# Fitting a helical minibinder to an HTH cro/C1-type protein

The surface this binder covers is made mostly of loops, bordered by helix and strand residues, and it mixes nonpolar side chains with polar and charged ones. It belongs to an HTH cro/C1-type domain-containing protein from Actinomycetota.

Target sequence, possibly one domain of the protein: MTDAHEAPTAIDQIGPRLRDERIRAGISQRELARRLGLSPSLISQLESGQSKPSVGTLYAIVTELGVSLDRVIRGDDGPGARAPVSHSPARSPLVHPADRHTIELDSGVRWEELTATTEQDVDFLLATYEVGGASTPDQTLMRHHGREYGYVISGRLGIQIGFDEYLLETGDSIAFDSTAPHRLFNRGDVPVRAVWFVAGRDGDGRRAAPSPHG

Starting binder, 91 residues: MSEEEEEELLTEEELKEYEKYVEEEEKKIDEEEDDSEEKDLMYRFIQTIKQLLEYYKEYMKKDKGPGEFQKRFKKLMRQLVKYKRYLRRRR

Backbone model:
Amino acid sequence: MTDAHEAPTAIDQIGPRLRDERIRAGISQRELARRLGLSPSLISQLESGQSKPSVGTLYAIVTELGVSLDRVIRGDDGPGARAPVSHSPARSPLVHPADRHTIELDSGVRWEELTATTEQDVDFLLATYEVGGASTPDQTLMRHHGREYGYVISGRLGIQIGFDEYLLETGDSIAFDSTAPHRLFNRGDVPVRAVWFVAGRDGDGRRAAPSPHG
Amino acid sequence: MSEEEEEELLTEEELKEYEKYVEEEEKKIDEEEDDSEEKDLMYRFIQTIKQLLEYYKEYMKKDKGPGEFQKRFKKLMRQLVKYKRYLRRRR
């Protein structure tokens, strides 16, 4: 079910971008699925756009392929476009809400990018978890490299980290090692909006694309 | 130290049993020829158990008392095994 979105309403086409990155890495759908513990059918559905990835699946894929999340979210917003009508000079550090790149993810999650340019070692996001929304489906957890930092703007956000569960109220913040198994979820009765920051600082000098910062 | 506390601690044998369980379940799933939604769910579920087992082992290598973490781990694993049985009983 697609939600009507009042901000820039371009339909997310993350699937084809994931496919392109997998092909660039020289990995078959079957091999990628095997590495991630997913079925080849799911990989196929994600790449074709028949299904949206969950937060956990998206991070697993980009980590395995060695690409930044930002590269997959932004896609082809540069080459071949007409000269942009911009309210600021070419490379403004400012992002207005109407200009955010937005991605709809599985299980009632939406991300909006808060950075103006590609960042190799940082994801800086405004996350919305609809009522009943979660970063992973049905009792599943995710792990990825990096550290996460969250601040809840509104609503009540549940987080499982390892074997512990936390409930974050409006105004609460949290920081944790993303390699601990974790799941974010909204069991409340209103949407959750939170600022989310993921630092995978090493960027590890990705062989395919150099980091803007080392 | 009470014997009740020692009985609740996770033994190396119990940990190996969980690891064997995961390996056997992965093999069964891999041998299924269909690409069903049920197979996807089972893959994701088994991957979650693997991640928790890996996290438990990493955690136990650190300077952390084992009793409370072991109890929480065992509780969570029992809940997940019960949930898996529920999924398998679909008719």
């Amino acid at each position: 079910m697609t939600d009507a979105h009042e901000a820039p309403t371009a339909i997310d086409q993350i699937g084809p971008r994931l496919r392109d990155e997998r092909i660039r890495a020289g990995i078959s759908q079957r091999e990628l699925a095997r590495r991630l513990g997913l079925s080849p059918s799911l990989i196929s559905q994600l790449e074709s756009g028949q299904s949206k990835p969950s937060v956990g699946t998206l991070y697993a894929i980009v980590t395995e392929l060695g690409v930044s999340l930002d590269r997959v979210i932004r896609g082809d917003d540069g080459p071949g476009a007409r000269a942009p009508v911009s309210h600021s000079p070419a490379r403004s550090p400012l992002v207005h809400p109407a200009d955010r790149h937005t991605i709809e993810l599985d299980s009632g999650v939406r991300w909006e990018e808060l950075t103006a340019t590609t960042e190799q070692d940082v994801d800086f996001l405004l996350a919305t978890y609809e009522v009943g929304g979660a970063s992973t489906p049905d009792q599943t957890l995710m792990r990825h490299h990096g550290r996460e930092y969250g601040y809840v703007i509104s609503g009540r956000l549940g987080i499982q980290i390892g074997f512990d569960e936390y409930l974050l109220e409006t105004g609460d913040s949290i920081a944790f090692d993303s390699t601990a198994p974790h799941r974010l979820f909204n069991r409340g009765d209103v949407p959750v909006r939170a600022v989310w920051f993921v630092a995978g600082r090493d960027g590890d000098g990705r062989r395919a694309a150099p980091s803007p910062h080392g | 130290m009470s014997e009740e506390e020692e009985e609740e601690l996770l033994t190396e044998e119990e940990l190996k049993e969980y690891e064997k369980y995961v390996e056997e379940e992965e093999k069964k799933i891999d041998e299924e020829e269909d690409d069903s939604e049920e197979k996807d769910l089972m893959y994701r579920f088994i991957q979650t158990i693997k991640q928790l087992l890996e996290y438990y082992k990493e955690y136990m290598k650190k300077d952390k008392g084992p009793g409370e973490f072991q109890k929480r781990f065992k509780k969570l694993m029992r809940q997940l095994v019960k949930y898996k049985r529920y999924l398998r009983r679909r008719r």

All structures and effects here are computational predictions, and none has been confirmed by experiment.

Binder helix 2 supplies most of the starting interface, with helix 3 alongside. Each variant is made from, and compared with, the running best, initially the starting binder. Target residues are labelled as such, and all others are the binder's.

## Helix 2 and the preceding loop

Problem: What happens with D35R in the loop and Y43L in helix 2?

Solution: Predicted affinity falls sharply. D35 rests against target S41 and Y43 against target G37 and S39, but the variant cannot be placed reliably, so contacts cannot separate the charge reversal from the lost ring.

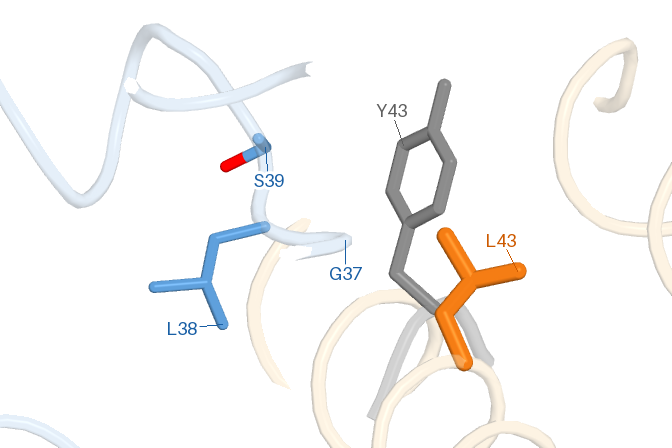
Y43L overlaid on the earlier pose near target G37, L38 and S39, with the old side chain gray, the new one orange and target residues blue. Dashes in these pictures mark polar contacts in a single prediction; the text counts only contacts that most of the models share.

Problem: How do R44A and L52G, both in helix 2, fare?

Solution: The variant ranks far worse, with no dependable pose. R44 meets target P137 and T140, and L52 meets target L141, F163 and P181. Trimming both probably removes packing, and glycine may also loosen the helix.

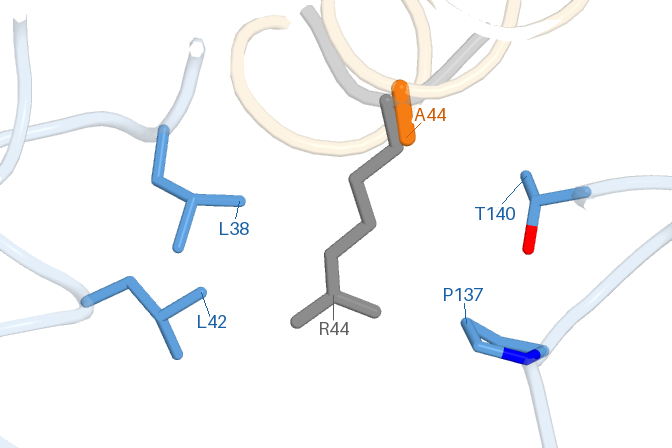
R44A overlaid on the earlier pose near target L38, L42, P137 and T140.

Problem: What follows from Y43T and Q51F in the same helix?

Solution: Predicted affinity holds about level, and the running best stays. T43 only grazes target G37, while F51 extends glutamine's contact with target R143 to target L141, M142 and P181. A loss and a gain may cancel.

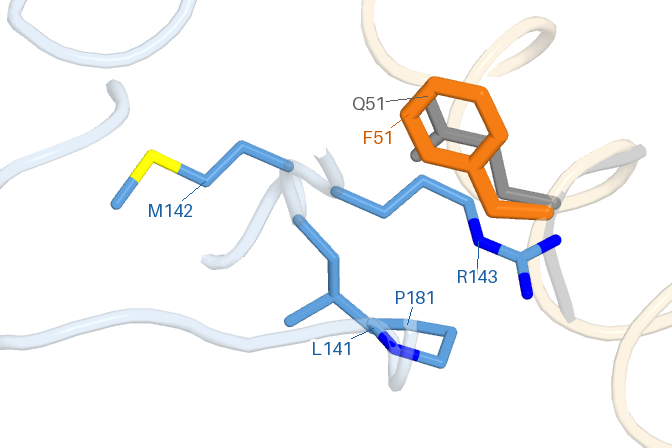
Q51F beside target L141, M142, R143 and P181.

## Around target F163 and the interface edges

Problem: What do E26Y in helix 1 and F69Q in helix 3 do?

Solution: Predicted affinity rises sharply, making this the running best. Y26 reaches target G37, where glutamate had no lasting contact, and Q69 lies against target F163, which phenylalanine only brushed. R44 also gains a hydrogen bond to target T57, and F45 settles on target D138 and T140. The binder may seat better overall, though neither mutation can be credited alone.

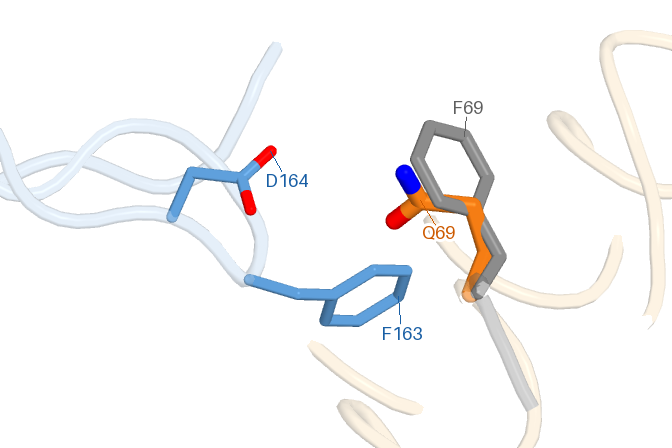
F69Q beside target F163 and D164.

Problem: How does helix 2 respond to Y55F and E58D?

Solution: The variant ranks about the same and is not kept. F55 preserves the ring's contacts with target G162, F163, A180 and P181, while the shorter D58 loses the salt bridge to target R143. Neither hydroxyl nor bridge appears essential, although a new Q51 contact with target P181 may compensate.

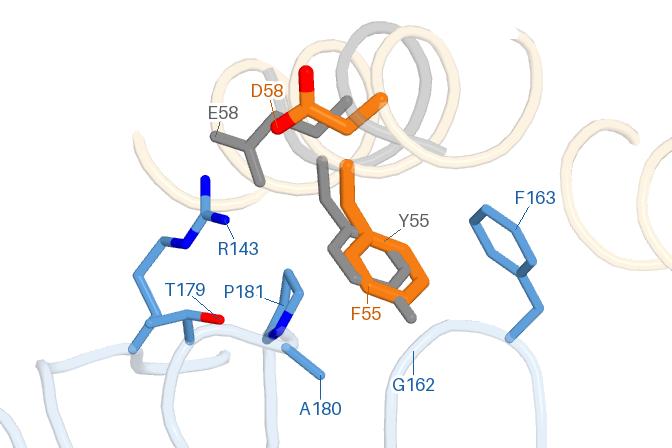
Y55F and E58D near target R143, G162, F163, A180 and P181.

Problem: What is the effect of F45I in helix 2 with F73L in helix 3?

Solution: The pair is expected to hurt greatly. The rings covered target D138, T140 and F163, whereas their smaller replacements merely skim the latter two. The pose shifts, and L52 and Y56 leave target F163. New salt bridges elsewhere apparently cannot replace this packing.

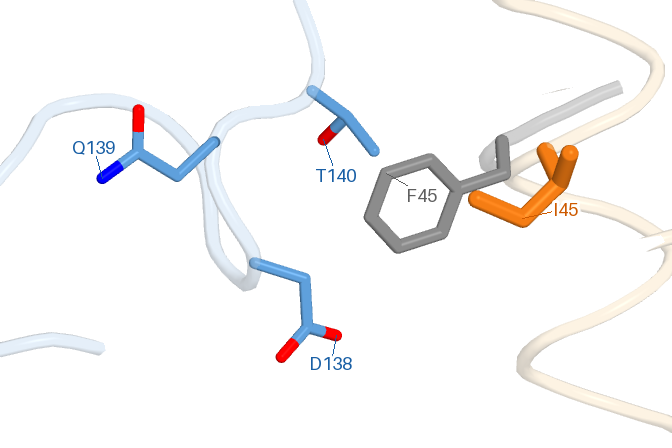
F45I beside target D138, Q139 and T140.

Problem: What if R44A is paired with F73E?

Solution: Predicted affinity falls. A44 keeps target T140 but loses target P137 and the hydrogen bond to target T57. E73 leaves target F163, plausibly because a carboxylate suits that nonpolar ring poorly, though K75 picks up target F163 and D164.

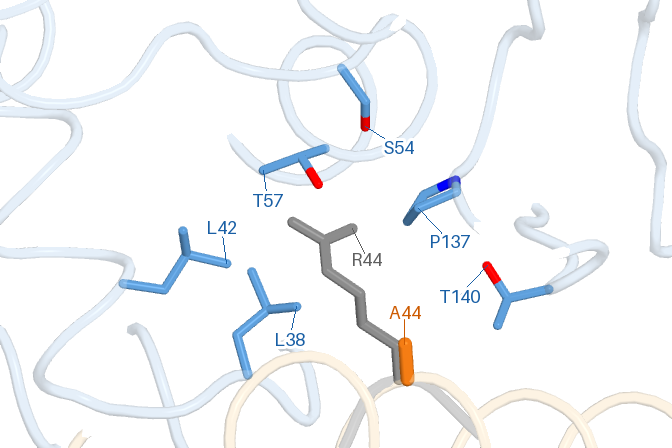
R44A near target T57, P137 and T140.

Problem: How do R72K and Y83K in helix 3 fare?

Solution: They are predicted to improve binding and join the running best. K72 keeps the salt bridge to target D164 without arginine's contact with target F163. Y83 lay against target D138, whereas K83 lightly touches target D138 and Q139. Positive charge near that aspartate may help, but the contacts do not clearly explain the gain.

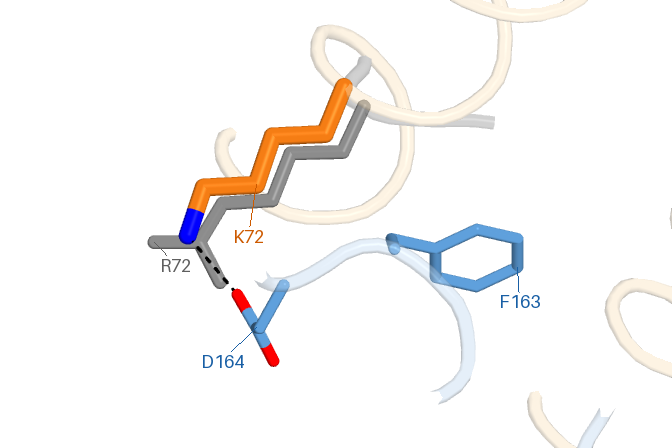
R72K beside target F163 and D164.

## Along the target loop from P137 to R143

Problem: What comes of Y43H and T48A in helix 2?

Solution: The variant ranks far worse. H43 keeps target G37 but loses target L38 and S39. A48 gives up threonine's packing against target T140 and L141 and its hydrogen bond to the latter's backbone. Since a variant with Y43T held level, T48A is the likelier cause, though it is not isolated.

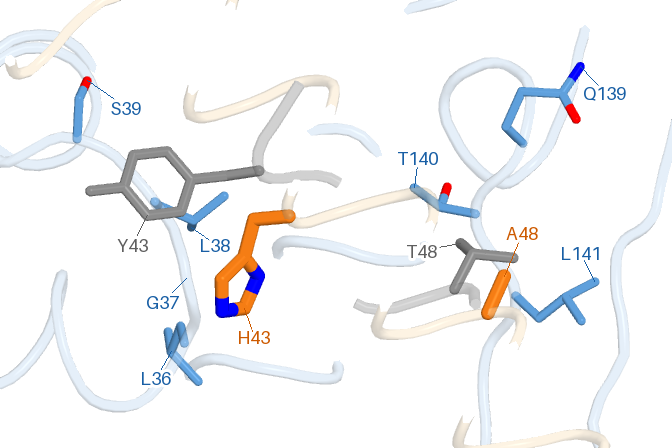
T48A and Y43H near target G37, L38, S39, T140 and L141.

Problem: Where do R44V and E58D leave the design?

Solution: They are predicted to impair binding. V44 retains target T140 but not target T57 or P137, and D58 again loses target R143. E58D was tolerated alongside Y55F, which points tentatively to valine's short reach.

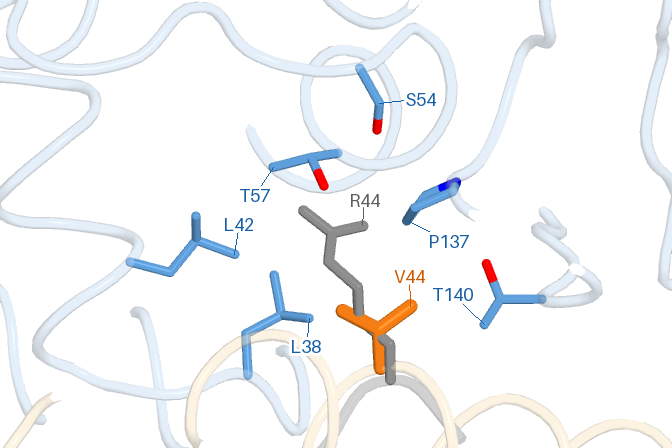
R44V near target T57, P137 and T140.

Problem: What happens with L41Q in helix 2 and K72Q in helix 3?

Solution: Predicted affinity falls steeply. Q41 trades leucine's packing against target P137 and D138 for a hydrogen bond to the aspartate, and neutral Q72 loses the salt bridge to target D164. The links from R44 to target T57 and E58 to target R143 also vanish. The new bond seems poor compensation.

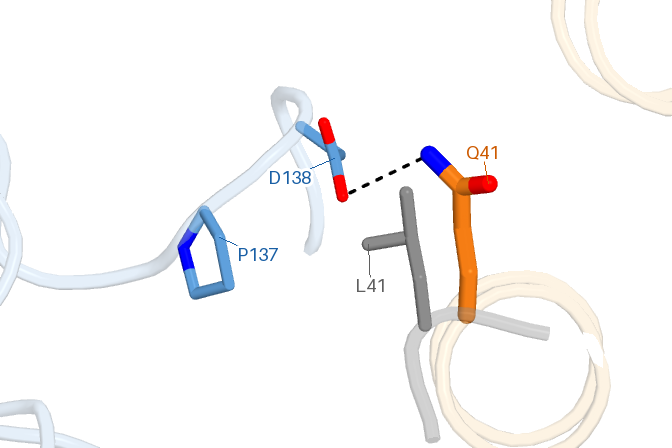
L41Q beside target P137 and D138.

Problem: How does L41G fare with L76H in helix 3?

Solution: This pair is expected to hurt badly. G41 has no side chain to hold target P137 and D138, and R44 leaves target T57 and T140 for target D138. H76 meets target F163 more fully than leucine did, but disrupted packing along helix 2 may outweigh that.

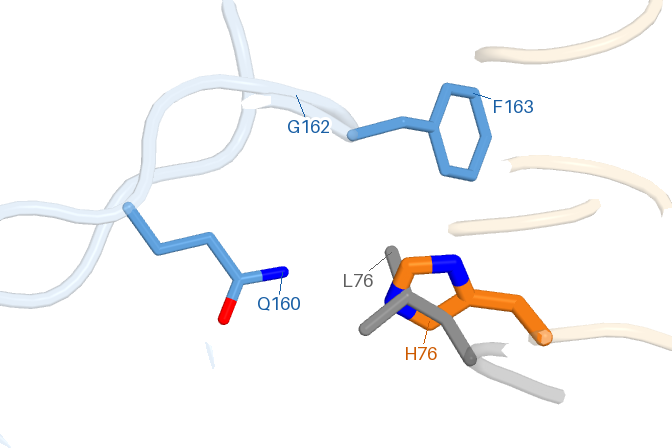
L76H beside target Q160, G162 and F163.

## Across the target's helices and loops

Problem: What do the conservative mutations Q51N and F73Y do?

Solution: The variant ranks worse. N51 keeps target R143 and adds target P181, while Y73 stays on target F163. These contacts leave the decline unexplained.

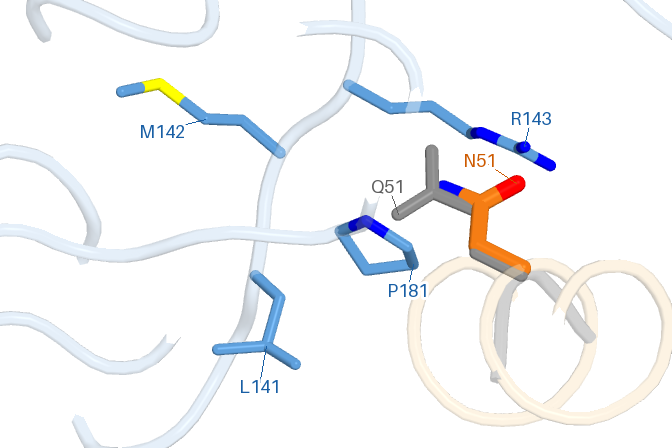
Q51N beside target L141, M142, R143 and P181.

Problem: What follows from K50Q in helix 2 and L76V in helix 3?

Solution: Predicted affinity is essentially unchanged, so neither is kept. Position 50 has no lasting target contact either way. V76 rests on target F163, which leucine only grazed, suggesting that a smaller nonpolar residue also fits.

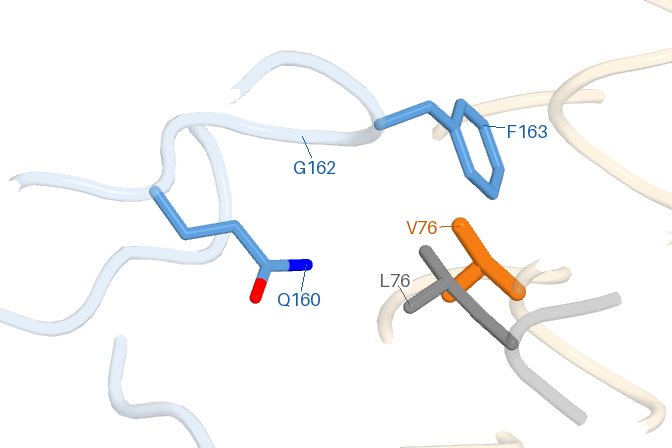
L76V beside target Q160, G162 and F163.

Problem: How do D35E in the loop and R44F in helix 2 fare?

Solution: They are expected to help and enter the running best. E35 keeps the contact with target S41. F44 forfeits the hydrogen bond to target T57 but retains target P137 and T140 and adds target L38, L42 and M142, a nonpolar cluster that plausibly suits a ring. Y26 gains a hydrogen bond to the backbone of target G37, and D40 one to target Q45, while L41 loosens from target P137 and D138. The two mutations' shares remain unresolved.

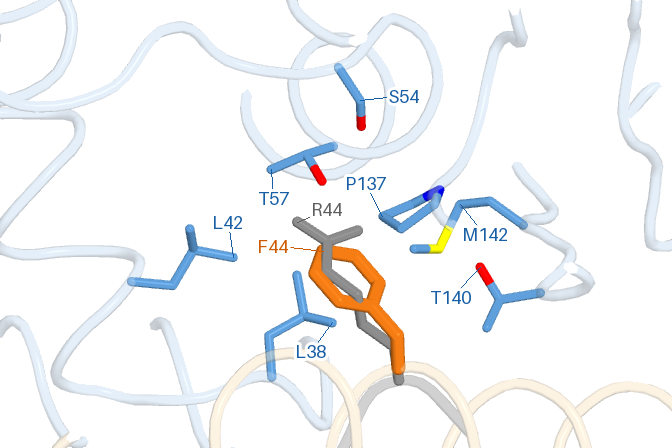
R44F among target L38, L42, T57, P137, T140 and M142.

Problem: What is the effect of L41E in helix 2 with Q69W in helix 3?

Solution: They are predicted to impair binding severely. E41 loses leucine's light touch on target P137 and D138, perhaps repelled by the aspartate. W69 engages target F163 more than glutamine did, but Y56 loses that same ring, possibly through crowding.

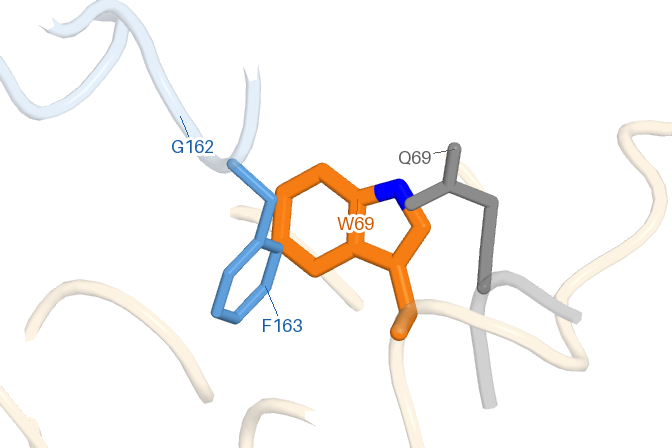
Q69W near target G162 and F163, with the old binder overlaid on the new pose.

## The whole interface

The overall best carries E26Y, D35E, R44F, F69Q, R72K and Y83K. It ranks far better than the start, and its interface is predicted with confidence.

Final sequence: MSEEEEEELLTEEELKEYEKYVEEEYKKIDEEEDESEEKDLMYFFIQTIKQLLEYYKEYMKKDKGPGEQQKKFKKLMRQLVKKKRYLRRRR

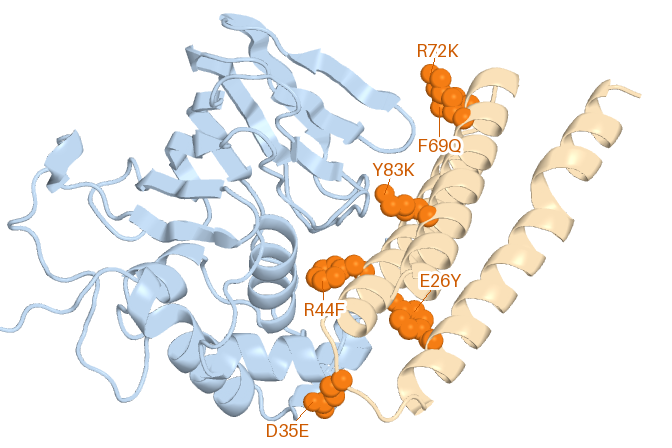
The final complex, with the target pale blue, the binder pale orange and side chains that differ from the start as orange spheres.

The predictions favor an interface built on helix 2: a large side chain at 44, best phenylalanine among those tried, against target L38, L42 and M142; F45 over target T140; and T48 bonded to the backbone of target L141. L52, Y55, Y56, F73 and L76 surround target F163 with nonpolar surface.

At the edges, they favor Y26 at target G37, an acidic residue at 35, glutamine at 69, and K72 and K83 paired with target D164 and D138, respectively. Positions 50, 55, 58 and 76 appear to tolerate modest changes.

Because mutations came in pairs, the cautions are inferences. The predictions disfavor small side chains at 44, 48 or 52, replacing phenylalanine at 45 or 73, glycine or polar residues at 41, and losing the positive charge at 72.